# Reshaping a minibinder against ribosomal protein L7ae

The target was the 50S ribosomal protein L7ae from Monoglobus.

Target sequence: MSDEKLLRFIGLAMKAGKLMLGDGRAVESIRAGKAKLVLISKDASDNTKKKYRNMCEYRNLKLLDIFSDRNEFGQCIGRDFAVVAAVEDDGFAKRIVELAERVDE

Starting minibinder: ENELMDIAFYLEDNVDDPEEVRRYRERAERRLEELREELERAREAGDEGREEEIEELERELERYQTFYILLQIFEEEARERRRRERRRRRR

Predicted structure:
């Protein structure tokens, strides 16, 4: 299957209220222990990638490169662009990872 | 394992009738109740060899919970599309 299903499901997670969009909300979600998965665009800056890699490693939290640029990521959730987001639900997080693994085939 | 996800995307792509989506949602809700009861019985029994059964029920419950949330979204979206279509037809 294609990355279309992945991006479509991320959009559904946003509609379900399970996606905390942006650097501020993502950091809050991670620090509060609510985040189950962190999504990052492929074109996030090296500094941004390093920041979230370190935060996620410290907390044994998965950081997923969704292999979409910020414009594609933003459009799937109804925004102009998106760079980072936290998923606050185990069920949605597991399904997103499963869909991402299918894309790698 | 991915069967519920495939069904959800099929419904999103192919079912415009909110009443049909509602029937799927109600069926999913009944399944959730059944899984919760089955899980409760398995936990109360405390019998050896039921740990694997409990884990399987927990995974299935989680899948159905996610599926149910998606169906709620799709049902509302189908109702919105029907309203827009009625407006266009009235001109």
């Amino acid at each position: 299957m294609s990355d279309e299903k992945l991006l479509r499901f991320i959009g559904l997670a946003m509609k379900a209220g399970k996606l905390m969009l942006g650097d501020g909300r993502a950091v809050e979600s991670i620090r509060a222990g609510k985040a189950k998965l962190v999504l990052i665009s492929k074109d996030a800056s090296d500094n941004t990638k390093k920041k979230y890699r370190n935060m996620c490693e410290y907390r044994n939290l998965k950081l997923l490169d969704i292999f979409s640029d910020r414009n594609e990521f933003g459009q799937c959730i109804g925004r102009d662009f998106a760079v980072v987001a936290a998923v606050e639900d185990d069920g949605f997080a597991k399904r997103i990872v499963e869909l991402a693994e299918r894309v790698d085939e | 394992e991915n069967e519920l996800m495939d069904i959800a995307f099929y419904l999103e792509d192919n079912v415009d009738d909110p009443e049909e989506v509602r029937r799927y949602r109600e069926r999913a809700e009944r399944r959730l109740e059944e899984l919760r009861e089955e899980l409760e019985r398995a936990r109360e029994a405390g019998d050896e060899g039921r740990e694997e059964e409990i884990e399987e029920l927990e995974r299935e419950l989680e899948r159905y919970q996610t599926f149910y949330i998606l169906l709620q979204i799709f049902e509302e979206e189908a109702r919105e599309r029907r309203r827009r279509e009625r407006r266009r037809r009235r001109r």

Every structure and binding effect described here was computed, and none was measured.

## Helix 1 and the target's R8

The first mutant combined F9L and E77A. The binder's F9 had rested against the target's K5, R8 and F9, while its E77 formed a salt bridge with target K15. This mutant was a poorer predicted binder than the starting design, which remained the incumbent. No reliable binding mode emerged, and the loss of the ring, the charge or both could have been responsible.

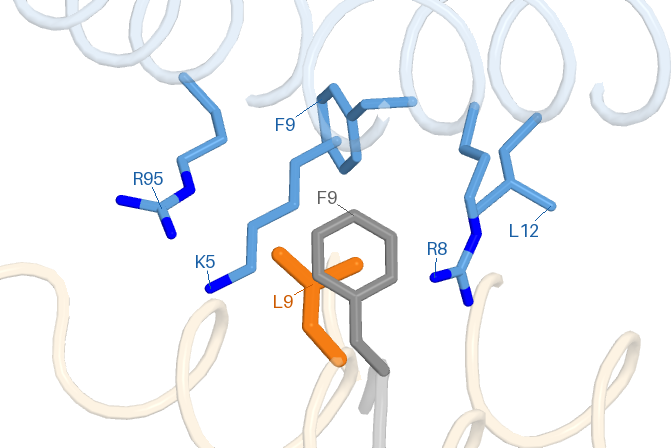
F9L near target K5, R8 and F9, with the old side chain gray, the new one orange and target residues blue. In every panel, a dashed line is a polar contact in that particular model; the text goes by what most predictions agree on, which may be fewer bonds.

F9Y added a hydroxyl to that same binder ring. The substitution was predicted to be harmless, though no gain, and was not kept. Tyrosine still lay against target K5 and R8, though no longer F9, suggesting that its ring could do much the same job.

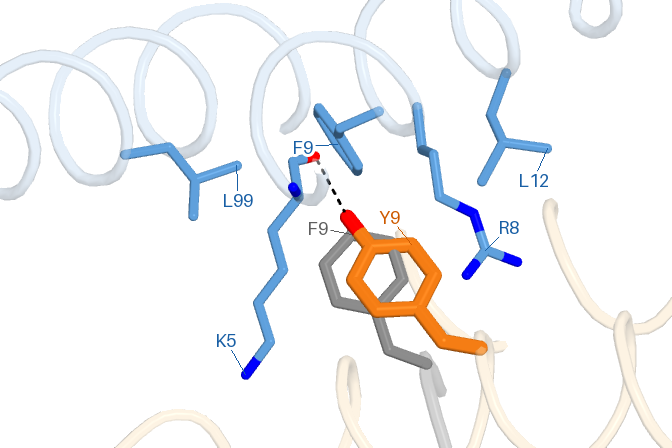
F9Y beside target K5, R8 and F9.

## Helix 3 and the target's K94 and R95

R59E reversed the charge of a binder residue that had made no consistent contact with the target. The mutant was predicted to bind more tightly and became the incumbent. The glutamate formed salt bridges with target K94 and R95, which probably outweighed its proximity to the target's acidic E98.

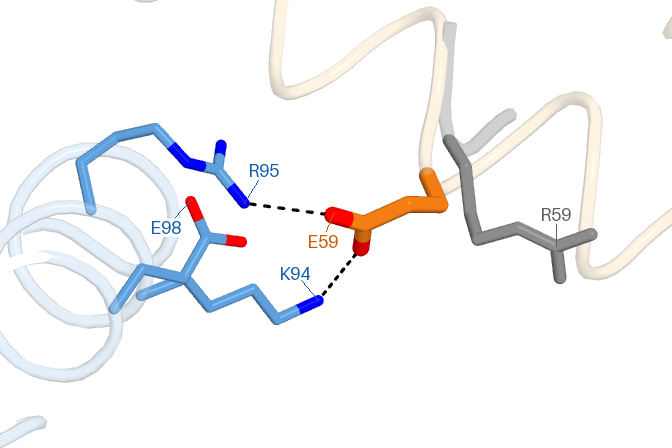
R59E with target K94, R95 and E98.

E62L, R63H and I73P came together. Binder E62 had paired with target K94 while sitting near the negative D90, R63 had been close to the positive R95, and I73 had touched K15 and A16. The modelled interface deteriorated, and the incumbent stayed. Leucine lay against target D90, G91 and K94, histidine against R95, and proline against K15 alone. Proline tends to disrupt helices, making it a plausible but unproven culprit.

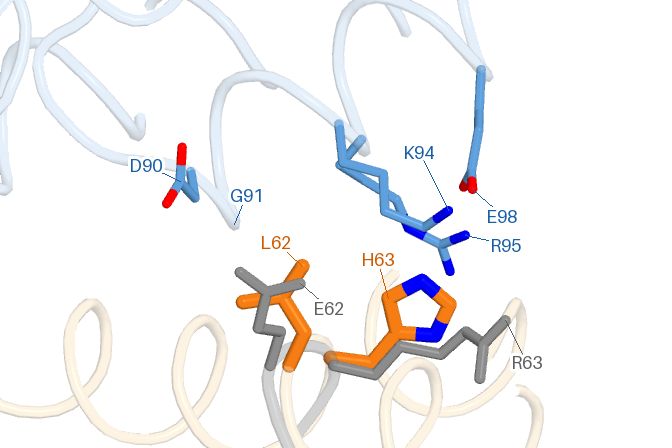
E62L and R63H near target D90, G91, K94 and R95.

The next mutant lengthened one binder acid with D6E and shortened another with E62D. D6 had only grazed target K5 and R102, while E62 had bridged to K94. Predicted binding was essentially unchanged, and neither substitution was retained. The binder sat differently, with E6 brushing target K94 and D62 pairing with K18, so one salt bridge may have stood in for another.

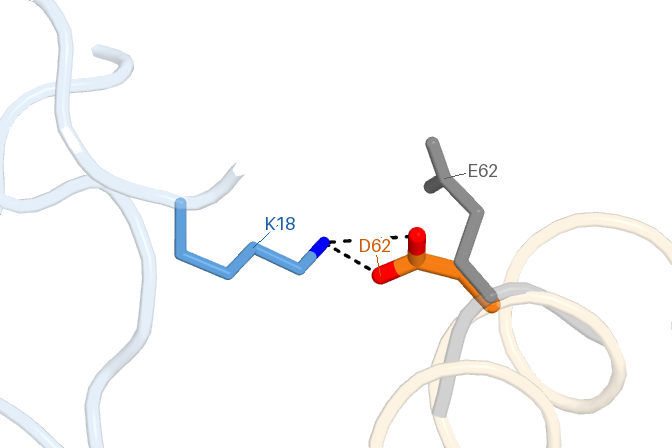
E62D with target K18.

## Helices 1 and 3 around the target's L12

F9Q and I73R put polar side chains at two hydrophobic binder positions. In the incumbent, F9 leaned on target K5 and R8, and I73 on K15 and A16. The pair was predicted to be severely damaging and was dropped. No trustworthy complex was obtained, and this mutant alone could not separate the two effects.

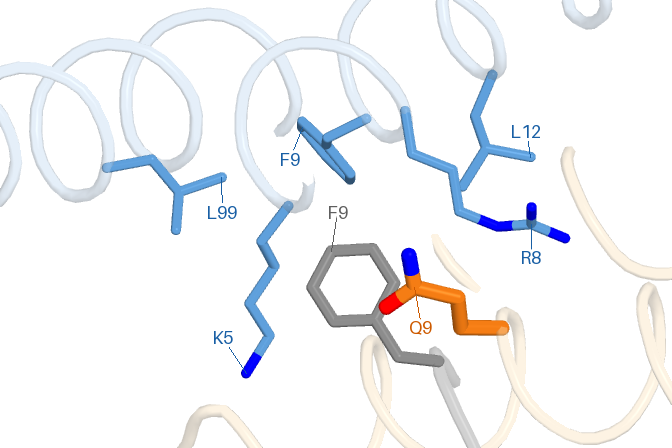
F9Q near target K5, R8 and F9.

F9Q was then made by itself, again removing the ring beside target K5 and R8. It too was a much poorer predicted binder and was discarded. The binding mode was again uncertain, so this substitution was enough to explain the previous loss. Glutamine probably could not replace the ring's broad contact with the hydrocarbon stems of lysine and arginine.

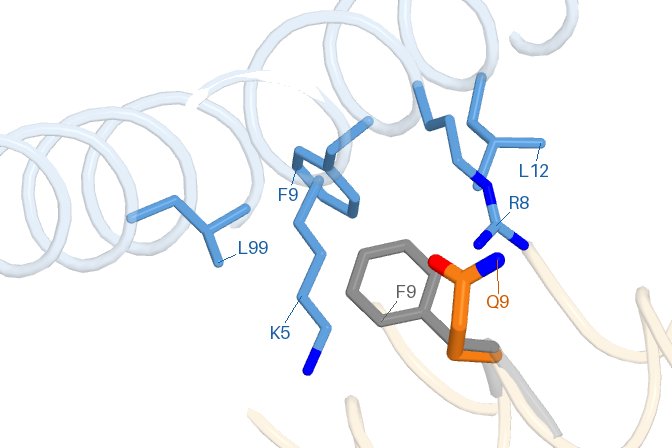
F9Q alone, with target K5, R8 and F9.

D13E was paired with I73R. Binder D13 had made a salt bridge with target R8, and I73 had met K15 and A16. The mutant was predicted to bind far more weakly, leaving the incumbent in place. It found no dependable position on the target. An arginine beside target K15 could be repelled, but the longer acid at binder position 13 might also have contributed.

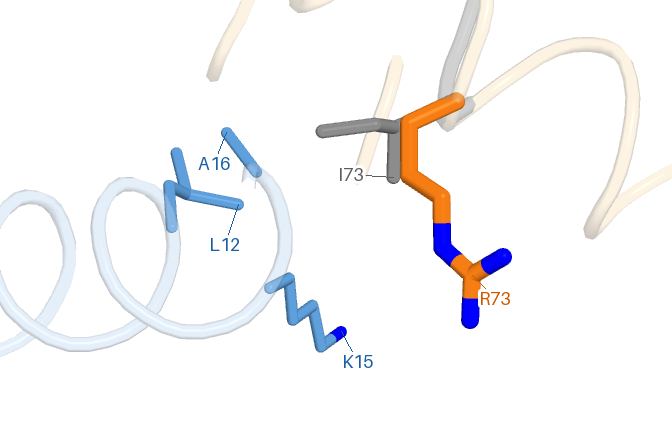
I73R near target L12, K15 and A16.

I69Y replaced a binder isoleucine that had nestled against target F92. The modelled interface deteriorated sharply, and the substitution was rejected. Tyrosine touched and hydrogen-bonded to target K18 instead, apparently a poor exchange for the hydrophobic contact with F92.

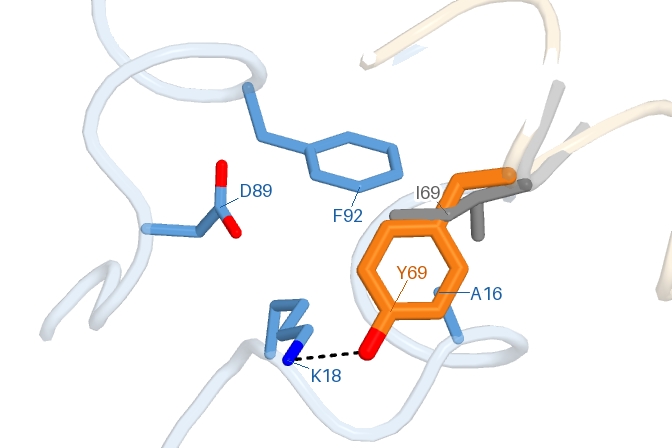
I69Y with target K18 and F92.

I73W enlarged the binder side chain facing target K15 and A16. This was predicted to be very harmful and was not carried forward. The binder adopted another orientation, with tryptophan against target L12, suggesting that the original site had too little room for it.

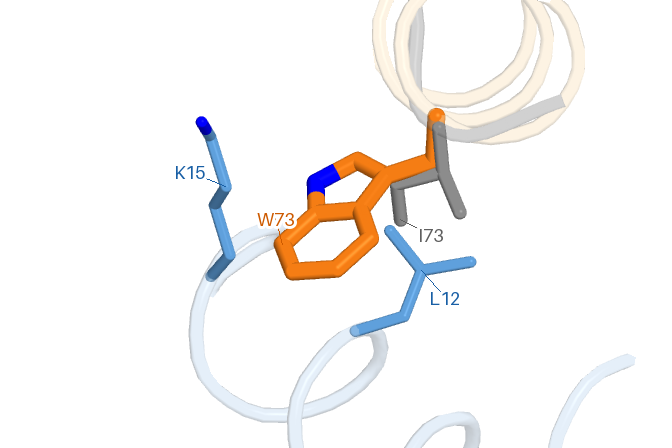
I73W with target L12 and K15.

## The edge along the target's R95 and L99

N2L and M5V altered the binder's N-terminal end. N2, in a loop, had hydrogen-bonded to target E98, and M5, in helix 1, had touched F9, R95 and L99. The mutant was a better predicted binder, and both substitutions entered the incumbent. Leucine spread across target E98, L99 and R102, while valine kept F9 and R95. Wider nonpolar coverage may explain the gain, although neither change was tested alone.

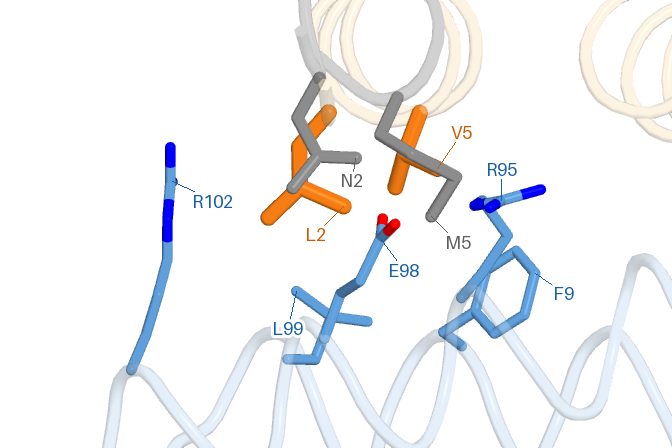
N2L and M5V among target F9, R95, E98, L99 and R102.

## Helix 3 across the target's D90 to F92

E62Q neutralized the binder glutamate that had bridged to target K94 and hydrogen-bonded to the G91 backbone while lying close to D90. It was predicted to be advantageous and was kept. Glutamine hydrogen-bonded to target D90 and stayed against G91. Relief of repulsion probably outweighed the lost salt bridge. E62L had also removed this charge, but its companion substitutions could have masked any benefit.

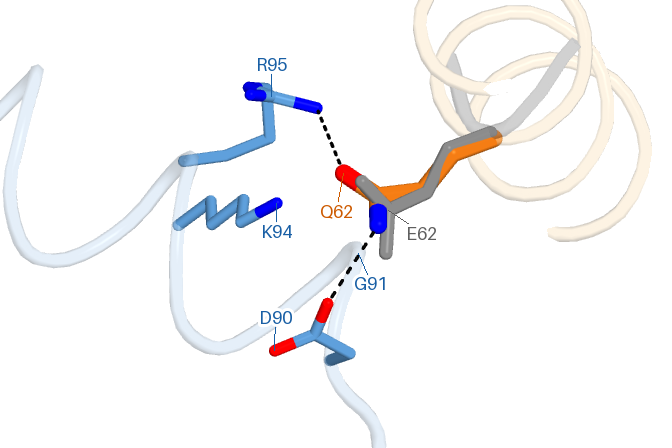
E62Q near target D90, G91 and K94.

I7K, T66V and I73V arrived as a group. Binder I7 had no lasting target contact, T66 touched the target's F9 and F92, and I73 touched L12, K15 and A16. The modelled interface improved, and all three were adopted. Lysine stayed clear of the target, V66 added G91 to its neighbours, and V73 retained K15 and A16. Elsewhere, binder E12 gained a salt bridge to target K15, while Q62 lost its hydrogen bond to D90. Valine may suit two target phenylalanines better than threonine does, but credit could not be divided.

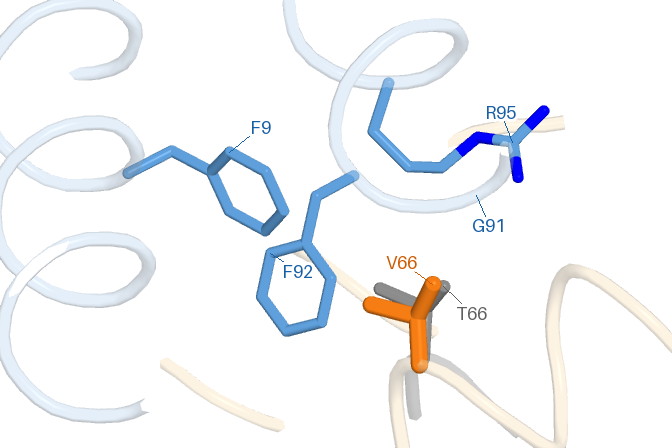
T66V beside target F9, G91 and F92.

## Back to helix 1 and the target's R8

F9W enlarged the binder ring that now contacted target K5, R8, F9 and L12. The mutant was predicted to bind much more weakly and was set aside. In a different binding mode, tryptophan met target F9, G91, F92 and R95 and hydrogen-bonded to D89. With tyrosine tolerated and glutamine not, the original site seemed to favor a single aromatic ring.

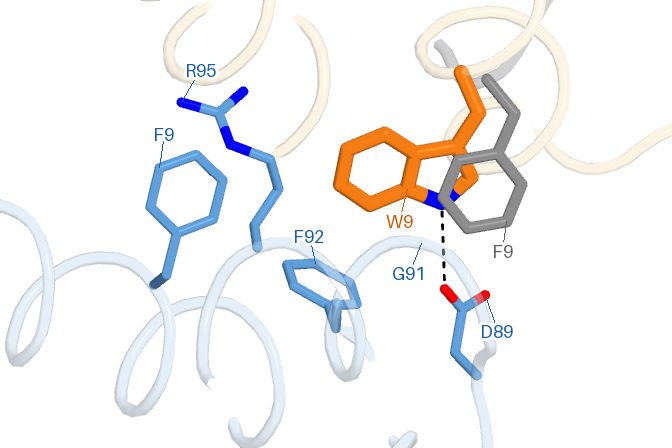
F9W with target F9, D89, G91, F92 and R95.

E12Q removed the binder charge that had paired with target R8 and K15. The change was predicted to be tolerated, but without a gain the incumbent stood. Glutamine hydrogen-bonded to target R8, suggesting that a neutral polar group could suffice here.

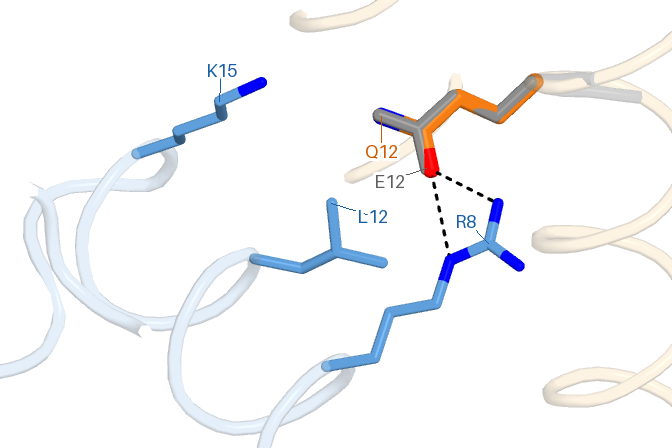
E12Q near target R8 and K15.

E12F put an aromatic ring in place of the same glutamate and its salt bridges. This mutant was a poorer predicted binder and was not kept. Phenylalanine made only glancing contact with target R8, and binder F9 lost its backbone hydrogen bond to that arginine. Unlike glutamine, the ring offered no hydrogen-bonding group, which may explain the difference.

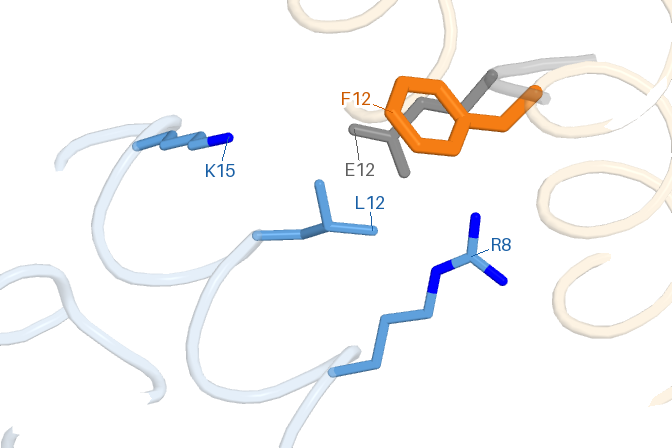
E12F near target R8 and K15.

D13L replaced the neighbouring binder acid, also a salt-bridge partner of target R8. Predicted binding fell steeply, and the incumbent was retained. Leucine made no persistent target contact, the binder shifted, and its V5 and D6 lost their hold on target F9, R95 and K5. The aspartate had probably helped fix helix 1 in place.

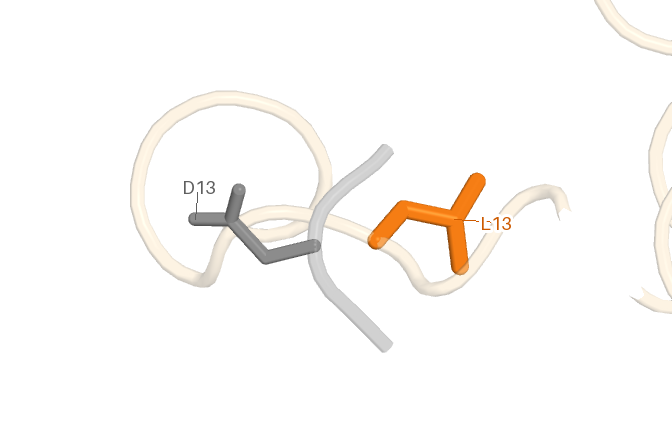
D13L, with no target residue close enough to be drawn.

## The interface as a whole

The best design carried N2L, M5V, I7K, R59E, E62Q, T66V and I73V. It was predicted to bind far more tightly than the starting design, with a confidently modelled interface.

Final sequence: ELELVDKAFYLEDNVDDPEEVRRYRERAERRLEELREELERAREAGDEGREEEIEELEEELQRYQVFYILLQVFEEEARERRRRERRRRRR

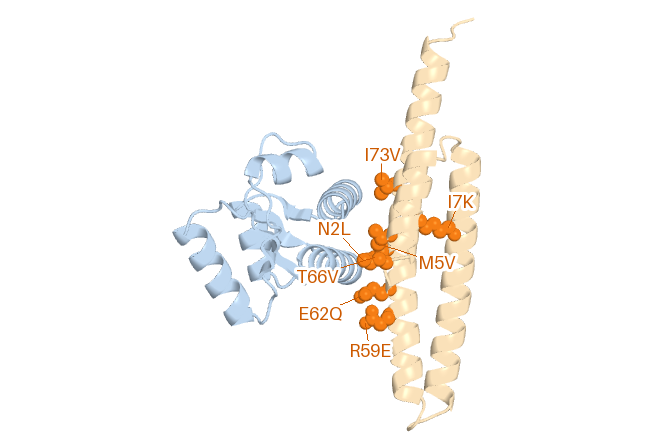
The final complex, with the target pale blue, the binder pale orange and side chains that differ from the start as orange spheres.

The predictions favored a closely fitted hydrophobic centre. Binder position 9 did best with phenylalanine or tyrosine against target K5 and R8. On helix 3, the binder's V66, I69, L70, V73 and F74 covered the target's F9, L12, A16 and F92, although L70 and F74 were never varied. Binder L2 and V5 extended that coverage toward target R95 and L99.

Around this centre, the predictions favored side chains matched to local charge: aspartate at binder position 13 and glutamate or glutamine at 12 for target R8, glutamate at 59 for target K94, and neutral glutamine at 62 near target D90. Binder D6 and E77 also paired with target K5 and K15, though their individual worth was not established.

The models argued against tryptophan at binder positions 9 or 73, glutamine at 9, tyrosine at 69, and hydrophobic replacements at 12 or 13. Proline and arginine at 73 remained suspect, having appeared only alongside other substitutions.